A lone histidine sits amid the hydrophobic and acidic side chains of a largely helical site on the target, a DUF4296 domain-containing protein from Bacteroidota. The binder is a nanobody.

Target: MCVKFPLKYLLYSIILLLLACGGKDKAAERPAYLMDEDTFISILIELHLADAMIEIEKTPKDSAMIRVAAFQKQTLKSHDVTLLEYEKTFKYYKDNPERFEKLYDKLFQKINILESELNN

Starting nanobody: QVQLQESGGGLVQAGDSLRLSCTTSGSGFVILANGWFRQAPGEEREFGASILLNSLTRYADSVKGRFTISRDNAKNTVYLQMNSLKAEDTAVYYCAATVPEKDNGLGNKLYWGQGTQVTVSS

Predicted structure:
Amino acid sequence: MCVKFPLKYLLYSIILLLLACGGKDKAAERPAYLMDEDTFISILIELHLADAMIEIEKTPKDSAMIRVAAFQKQTLKSHDVTLLEYEKTFKYYKDNPERFEKLYDKLFQKINILESELNN
Amino acid sequence: QVQLQESGGGLVQAGDSLRLSCTTSGSGFVILANGWFRQAPGEEREFGASILLNSLTRYADSVKGRFTISRDNAKNTVYLQMNSLKAEDTAVYYCAATVPEKDNGLGNKLYWGQGTQVTVSS
């Protein structure tokens, strides 16, 4: 006795499996204690630029450490962000390679826009 | 992967001018800062000039007023215009670029060109 499954039931079964296996979108749930992503990206860009200036000028290591620490403190303050908020947000992105990669894709895109605007 | 290539070096006489170029190639990169360094025989590599993404420039005292760094972002090229050259300017000139590094968090990576020889005869 051959049992034939009608295509509509097979397709309906596949749709149910996709709905059941669709799972929860864990990437959409962001802890409430994190700082705003656009603000976080802006802070990262500012810190990368400061580090780039120190590196390209070959600032002596002791002076470089003092300047980096002072600049980080000033940057966080200018954005009304505490060190704790910043560190928690950085950890959230760093702990997931996919989140970290997507964050830096956005960061690079924003730097390219800044470069284009400067070139007019 | 980013690669830098200098060009424009050569033999000139004291008082002459020379323009160096540095072209950056690769994919998936952004440049935060460019610089020119130089290394005379038997000496350590020393800073000459830098330009940041925001066009802020800085110069070593030994070249200030004689050297000018500039950038053409459309060509991914950085220039060093060297005027009033002296015998003391004889060196291998290296271009450098700082690029954000994803793998190390907030770190940047410093890339170097292979260098171009500038010889100033008196």

Every structure and outcome here is computed, not measured. Numbering runs sequentially along each chain, without an antibody scheme.

That histidine, target His48, initially touches binder Leu32 in CDR1 and Pro100 and Asn108 in CDR3. CDR2 lies against target Leu49, Met53 and Glu57, while the framework reaches target Lys58. Each variant is built on, and compared with, the best design so far, which I call the template.

## Variant 1: position 100

The binder is changed by Pro100 to Leu, and what follows is an enhancement of predicted binding. The proline rests against target His48 and Phe108; leucine keeps both and also reaches Tyr104. I infer that the longer side chain fills this aromatic patch better, although binder Leu32 and Thr98 lose some packing. This becomes the template.

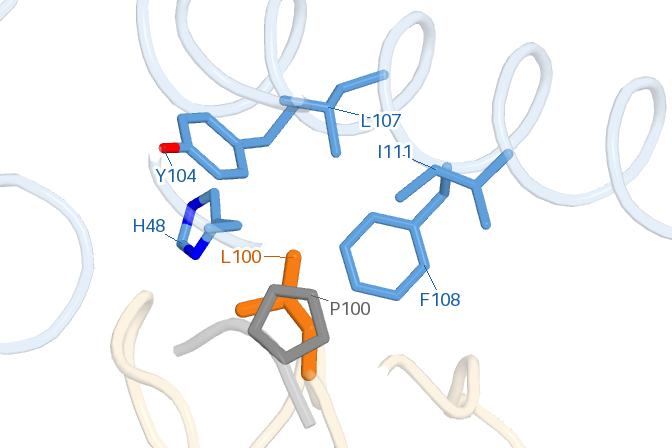
Pro100 to Leu, with the old side chain gray, the new one orange, and target residues including His48, Tyr104 and Phe108 blue. Each close-up shows one of several predicted models, with close polar atoms joined by dashes; a bond that most other predictions lack is treated as absent in the text.

## Variant 2: position 52

The Leu52 to Thr variant's predicted affinity is maintained. Either side chain at this CDR2 position lies against target Met53, so that contact apparently does not need leucine's full bulk. The template keeps Leu52.

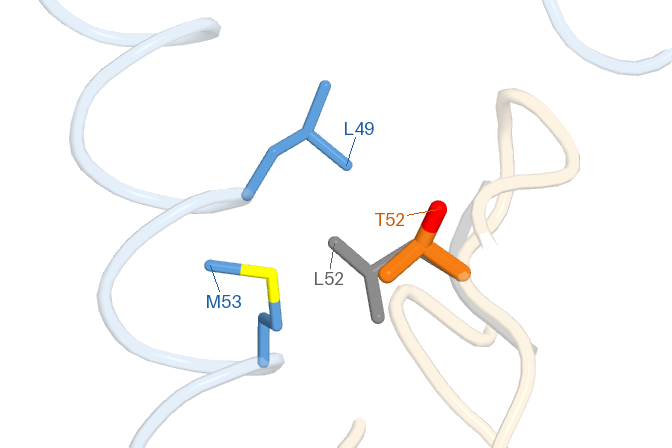
Leu52 to Thr, with target Leu49 and Met53.

## Variant 3: position 108

If I had to sum up the prediction for Asn108 to Met in a word, it would be worse. Asparagine hydrogen-bonds to both the backbone and the ring of target His48. Methionine gives up those bonds to lie against target Asp51 and Ala52, which seems a poor trade in this CDR3 context.

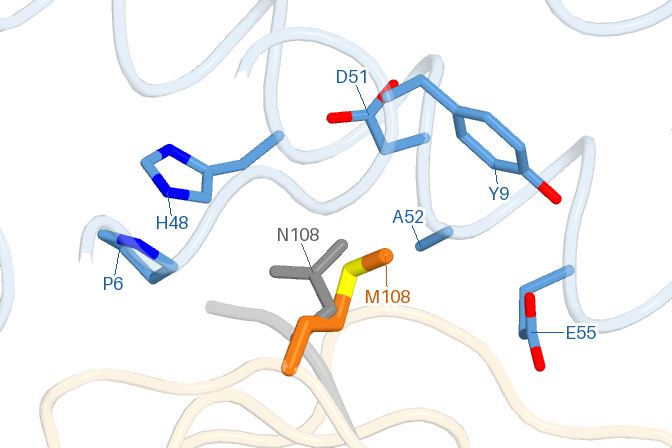
Asn108 to Met, with target His48, Asp51, Ala52 and Glu55.

## Variant 4: positions 31, 58, 102 and 106

The changes are Ile31 to Lys, Arg58 to Lys, Lys102 to Val and Leu106 to Met, with no net effect on predicted binding. Binder position 31 stays peripheral, and lysine at 58 preserves the salt bridge to target Glu57. Val102 loses the bridge to target Asp105 but still touches Phe108, while Met106 stays on target Phe100 and Tyr104, exchanging Phe5 for Phe90. None is carried forward.

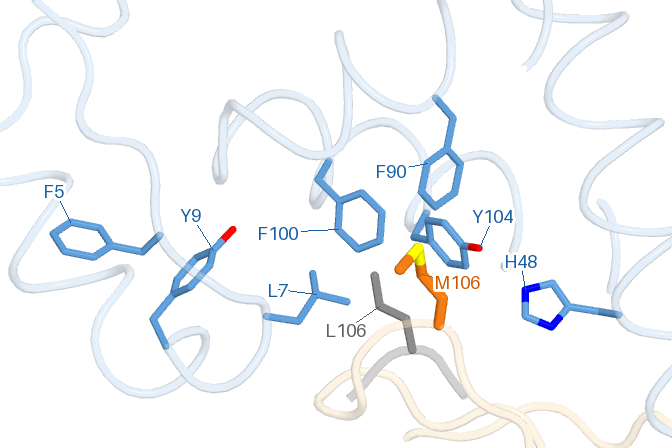
Leu106 to Met, with target Phe5, Phe90, Phe100 and Tyr104.

## Variant 5: positions 53, 98, 102 and 107

With Leu53 to Lys, Thr98 to Val, Lys102 to Arg and Gly107 to Glu, computed affinity holds steady. Lys53 gains a salt bridge to target Glu115, and Val98 extends its packing from target Ala52 to Glu55 and Ile56. Arg102 does what lysine did, and Glu107 finds no stable partner. The contacts do not explain why these gains bring no benefit, and the template stands.

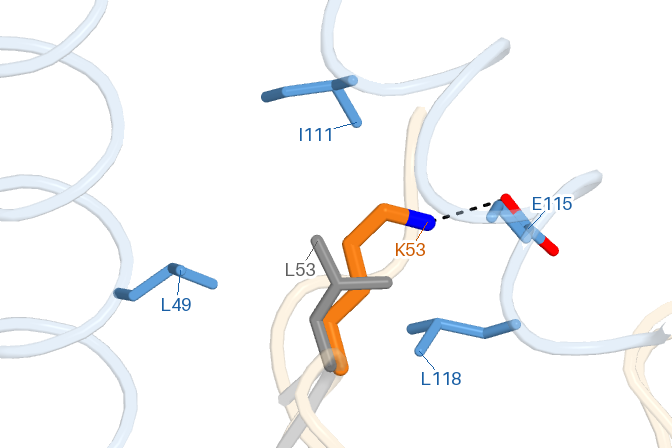
Leu53 to Lys, with target Leu49, Ile111, Glu115 and Leu118.

## Variant 6: position 58

In a word, the prediction for Arg58 to Ser is neutral. Arginine lies along target Glu57 and pairs with its charge, whereas serine hardly reaches it. The bridge seems worth little, as is common when water competes for both charges.

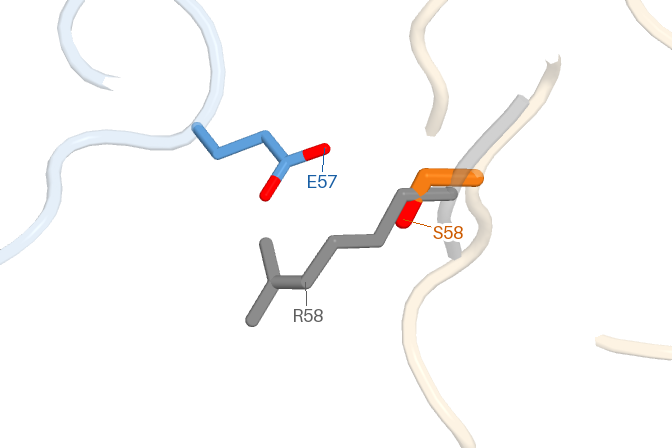
Arg58 to Ser, with target Glu57.

## Variant 7: positions 35, 107, 108 and 110

The binder takes Gly35 to Asp, Gly107 to Asn, Asn108 to Gln and Leu110 to Trp, and a severe impairment of predicted binding follows. Asp35 brings a carboxylate against hydrophobic target Ile56, which Trp110 now also touches. Gln108 hydrogen-bonds to target Asp51 instead of His48, Asn107 has no lasting contact, and binder Ala33 loses its packing. I suspect charge and crowding around Ile56, but cannot single out one change.

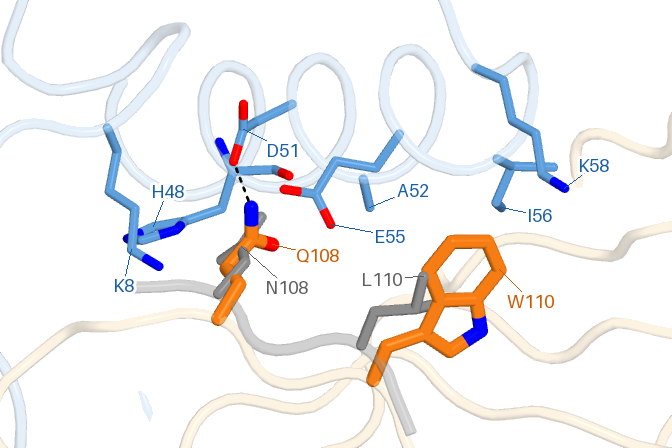
Asn108 to Gln and Leu110 to Trp, with target His48, Asp51, Glu55 and Ile56.

## Variant 8: positions 32, 100, 106 and 107

With Leu32 to Glu, Leu100 to Asp, Leu106 to Ile and Gly107 to Ala, predicted affinity falls sharply. The binder can no longer be placed reliably, so there are no new contacts to read. In the template, Leu32 covers target His48, Leu49 and Ala52, and Leu100 sits among aromatic rings. Burying carboxylates there would probably cost their hydration for little return.

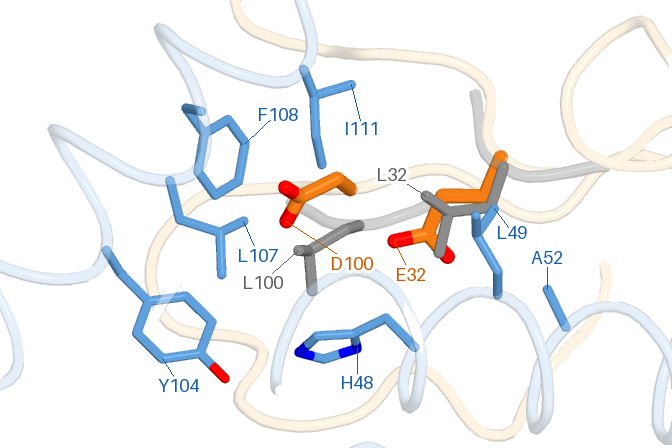
Leu32 to Glu and Leu100 to Asp, laid onto the template's pose, with target His48, Leu49, Tyr104 and Phe108.

## Variant 9: positions 29, 34, 100 and 106

I would sum up the prediction for Phe29 to Tyr, Asn34 to Trp, Leu100 to His and Leu106 to Val as much worse. His100 keeps target Tyr104 but loses His48 and Phe108, and Val106 lets go of target Phe5. Binder positions 29 and 34 remain marginal. Lys102 also loses its bridge to target Asp105, and binder Arg58 comes near the like charge of target Arg67. Poorer packing at position 100 is one plausible cause among several.

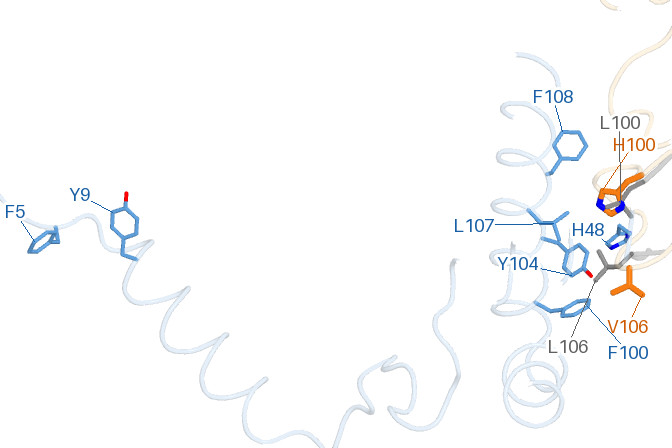
Leu106 to Val and Leu100 to His, with target His48, Phe100, Tyr104 and Phe108.

## Variant 10: positions 33, 34, 52 and 98

The changes Ala33 to Trp, Asn34 to Gln, Leu52 to Phe and Thr98 to Leu greatly impair modelled binding. Trp33 keeps target Ile56 but loses Ala52, Leu98 adds target Ile56, and Phe52 adds target Leu49; Gln34 makes no consistent contact. Meanwhile binder Phe37, Phe47 and Arg58 lose packing around target Glu57 and Lys58. The added bulk may prop that side of the interface open.

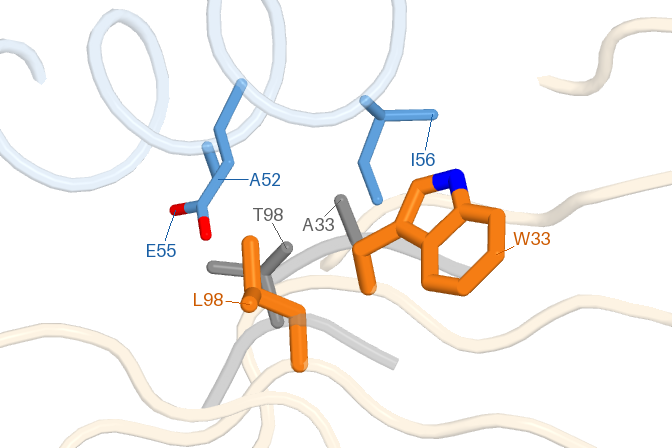
Thr98 to Leu and Ala33 to Trp, with target Ala52, Glu55 and Ile56.

## Variant 11: position 58

The Arg58 to Phe variant's predicted affinity decreases. The ring touches target Met53 and Glu57 but cannot form a salt bridge. Since serine loses that bridge harmlessly, the likelier problem is a bulky nonpolar group beside the carboxylate.

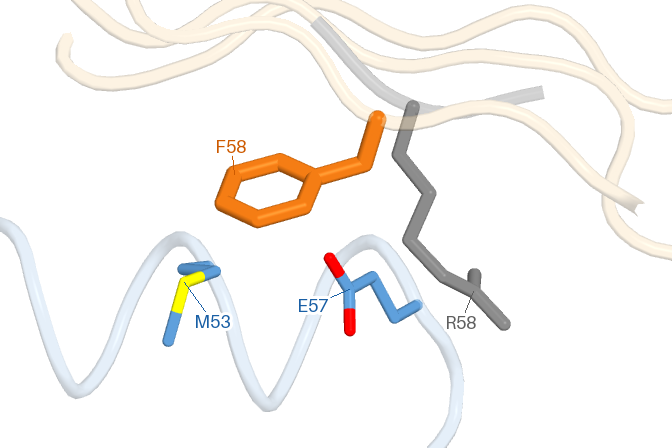
Arg58 to Phe, with target Met53 and Glu57.

## Variant 12: position 107

My word for Gly107 to Glu, as computed, is neutral. Glycine only grazes target Tyr9, and glutamate only grazes Pro6, so this CDR3 position appears to contribute little directly.

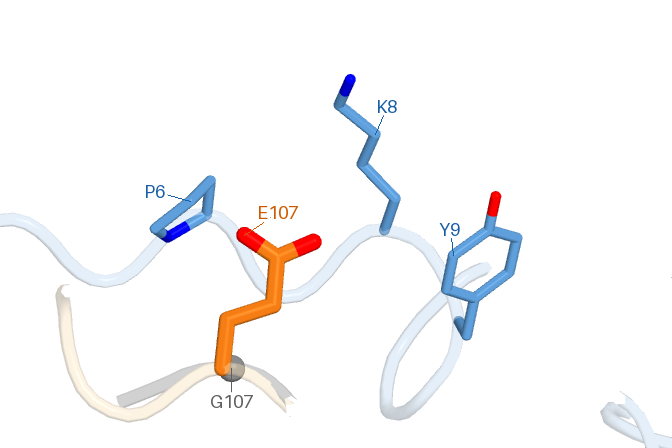
Gly107 to Glu, with target Pro6, Lys8 and Tyr9.

## Variant 13: positions 30, 31, 32 and 50

The binder is changed by Val30 to Tyr, Ile31 to Leu, Leu32 to Glu and Ser50 to Gly, and predicted binding suffers heavily. No trustworthy arrangement of the complex emerges. In the template, Val30 rests on target Phe108 and Ile111, Ser50 meets target Ile56, and Ile31 is peripheral. Glu32 is shared with variant 8, which also loses its pose, so I suspect that charge, though it is never tested alone.

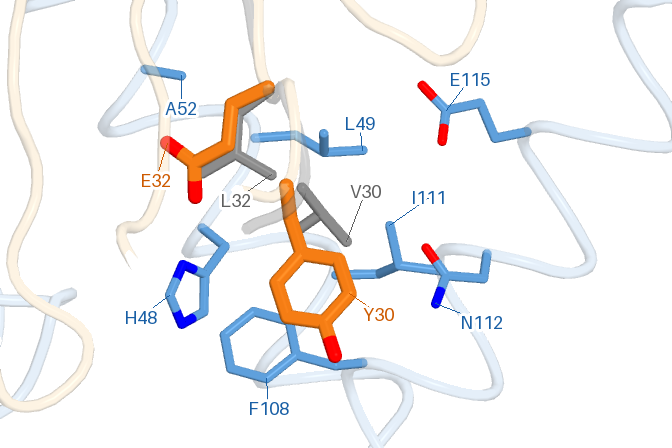
Leu32 to Glu and Val30 to Tyr, with target His48, Leu49, Phe108 and Ile111.

## Variant 14: position 110

For Leu110 to Arg, expected affinity drops. Leucine lies against target Glu55; arginine instead hydrogen-bonds to that residue's backbone and touches Ile56. It forms no salt bridge, so perhaps its charge is partly buried without compensation, but the contacts do not settle this.

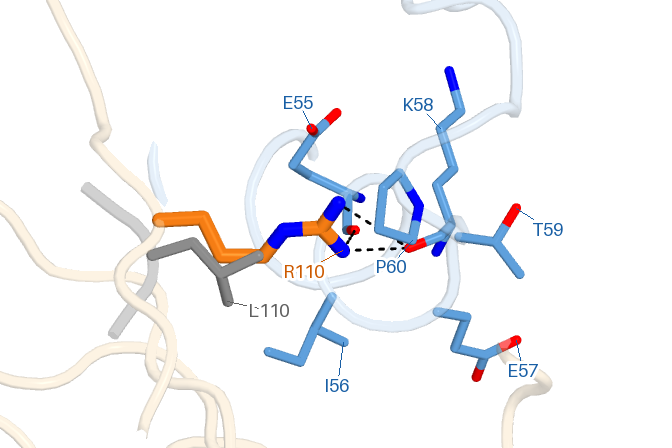
Leu110 to Arg, with target Glu55, Ile56 and Lys58.

## Variant 15: positions 34, 106, 107 and 110

Taken together, Asn34 to Phe, Leu106 to Ile, Gly107 to Trp and Leu110 to Asn are predicted to be neutral. Neither new aromatic ring really engages the target. Ile106 retains target Phe100 and Tyr104, and Asn110 replaces packing against target Glu55 with a hydrogen bond. A small uncharged polar residue thus seems acceptable at 110, though the template is unchanged.

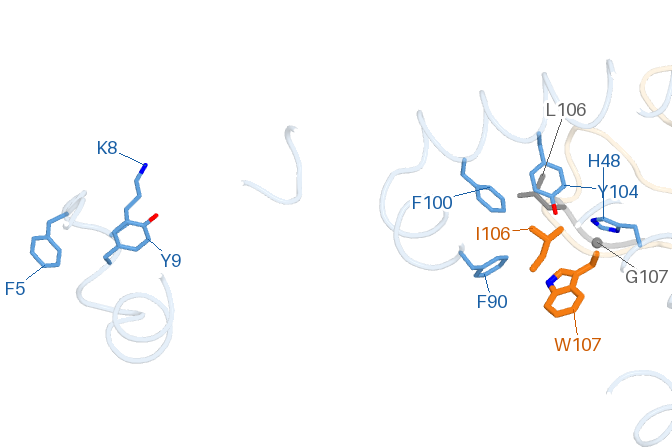
Leu106 to Ile and Gly107 to Trp, with target Tyr9, Phe100 and Tyr104.

## Variant 16: position 106

Changing only Leu106 to Ile has no net effect on computed binding. Isoleucine gives up target Phe5 while holding Phe100 and Tyr104, suggesting that the Phe5 contact is dispensable.

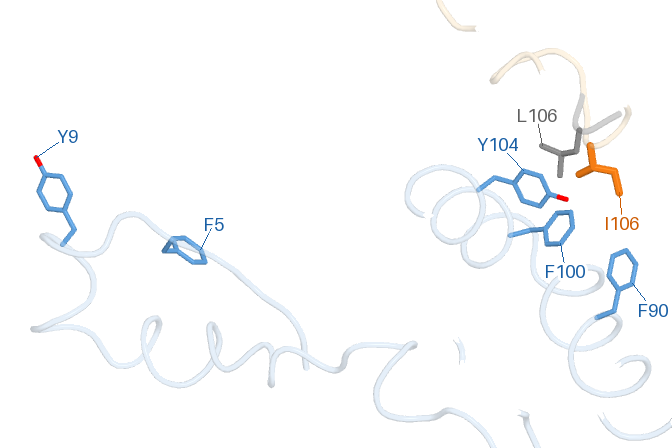
Leu106 to Ile, with target Phe5, Phe100 and Tyr104.

## Variant 17: position 52

The Leu52 to Ser variant's modelled affinity is about the same. Even serine still meets target Met53, which, as with threonine, suggests that little hydrophobic surface is needed here.

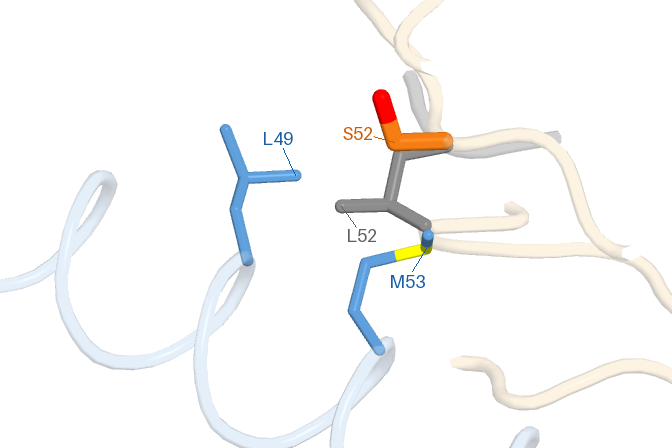
Leu52 to Ser, with target Leu49 and Met53.

## Variant 18: positions 34, 98, 106 and 108

In a word, the prediction for Asn34 to Ile, Thr98 to Val, Leu106 to Tyr and Asn108 to Met is better. Tyr106 keeps target Phe100 and Tyr104, trades Phe5 for Glu101 and Phe108, and hydrogen-bonds to Asp105. A ring bearing a hydroxyl suits such an aromatic patch with an acidic rim. Val98 spreads from target Ala52 onto Glu55 and Ile56, while Ile34 remains marginal. Met108 exchanges the hydrogen bonds to target His48 for packing against Asp51, Ala52 and Glu55.

Met108 alone is unfavorable, and Val98 appears earlier in a neutral combination, so it is tempting to credit Tyr106. Nothing isolates it, however, and the changes may depend on one another. All four are carried forward.

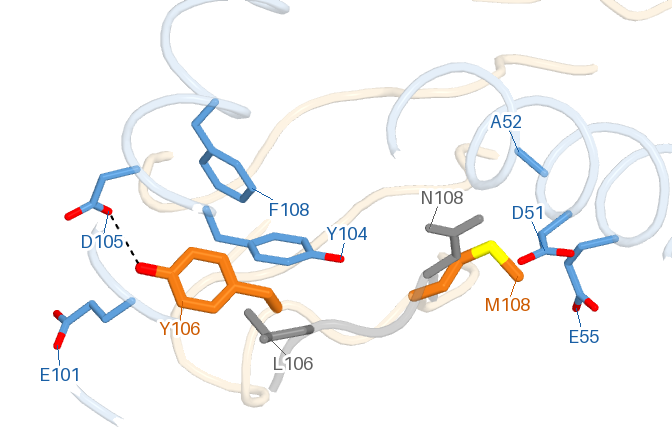
Leu106 to Tyr and Asn108 to Met, with target Asp51, Glu55, Tyr104, Asp105 and Phe108.

## What the target wants

Variant 18 is the best overall, combining Pro100 to Leu with its own four changes. Its interface is confidently modelled, and its predicted binding is far better than the starting design's.

Final nanobody: QVQLQESGGGLVQAGDSLRLSCTTSGSGFVILAIGWFRQAPGEEREFGASILLNSLTRYADSVKGRFTISRDNAKNTVYLQMNSLKAEDTAVYYCAAVVLEKDNGYGMKLYWGQGTQVTVSS

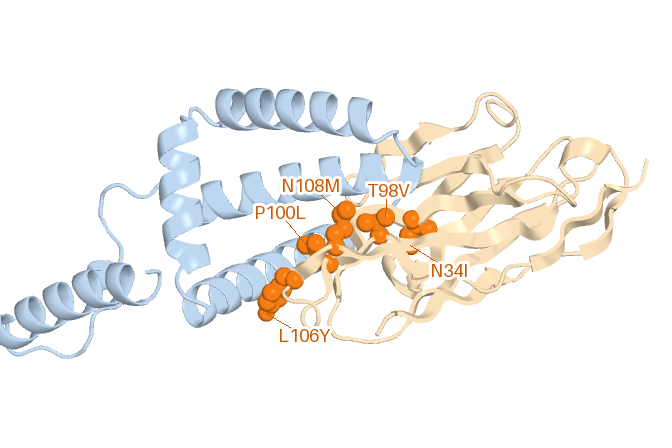
The final complex, with the target pale blue, the binder pale orange, and side chains that differ from the start as orange spheres.

The predictions favor close, mostly hydrophobic coverage of two helical stretches. Along target Phe100 to Ile111, that means binder Val30, Leu100 and Tyr106, with Leu100 the only improvement shown on its own. Along target His48 to Ile56, it means aliphatic Leu32, small Ala33 and compact Val98. At binder position 108, hydrogen-bonding asparagine is favored over methionine as a lone change; methionine is supported only alongside Ile34, Val98 and Tyr106.

Binder position 52 accepts small polar residues, 107 is permissive, and the salt bridges from 58 and 102 appear optional. The predictions disfavor phenylalanine at 58 and arginine at 110. On the less direct evidence of combined changes, they also argue against acidic residues at binder positions 32, 35 and 100, histidine at 100, and bulky side chains crowded against target Ala52 and Ile56.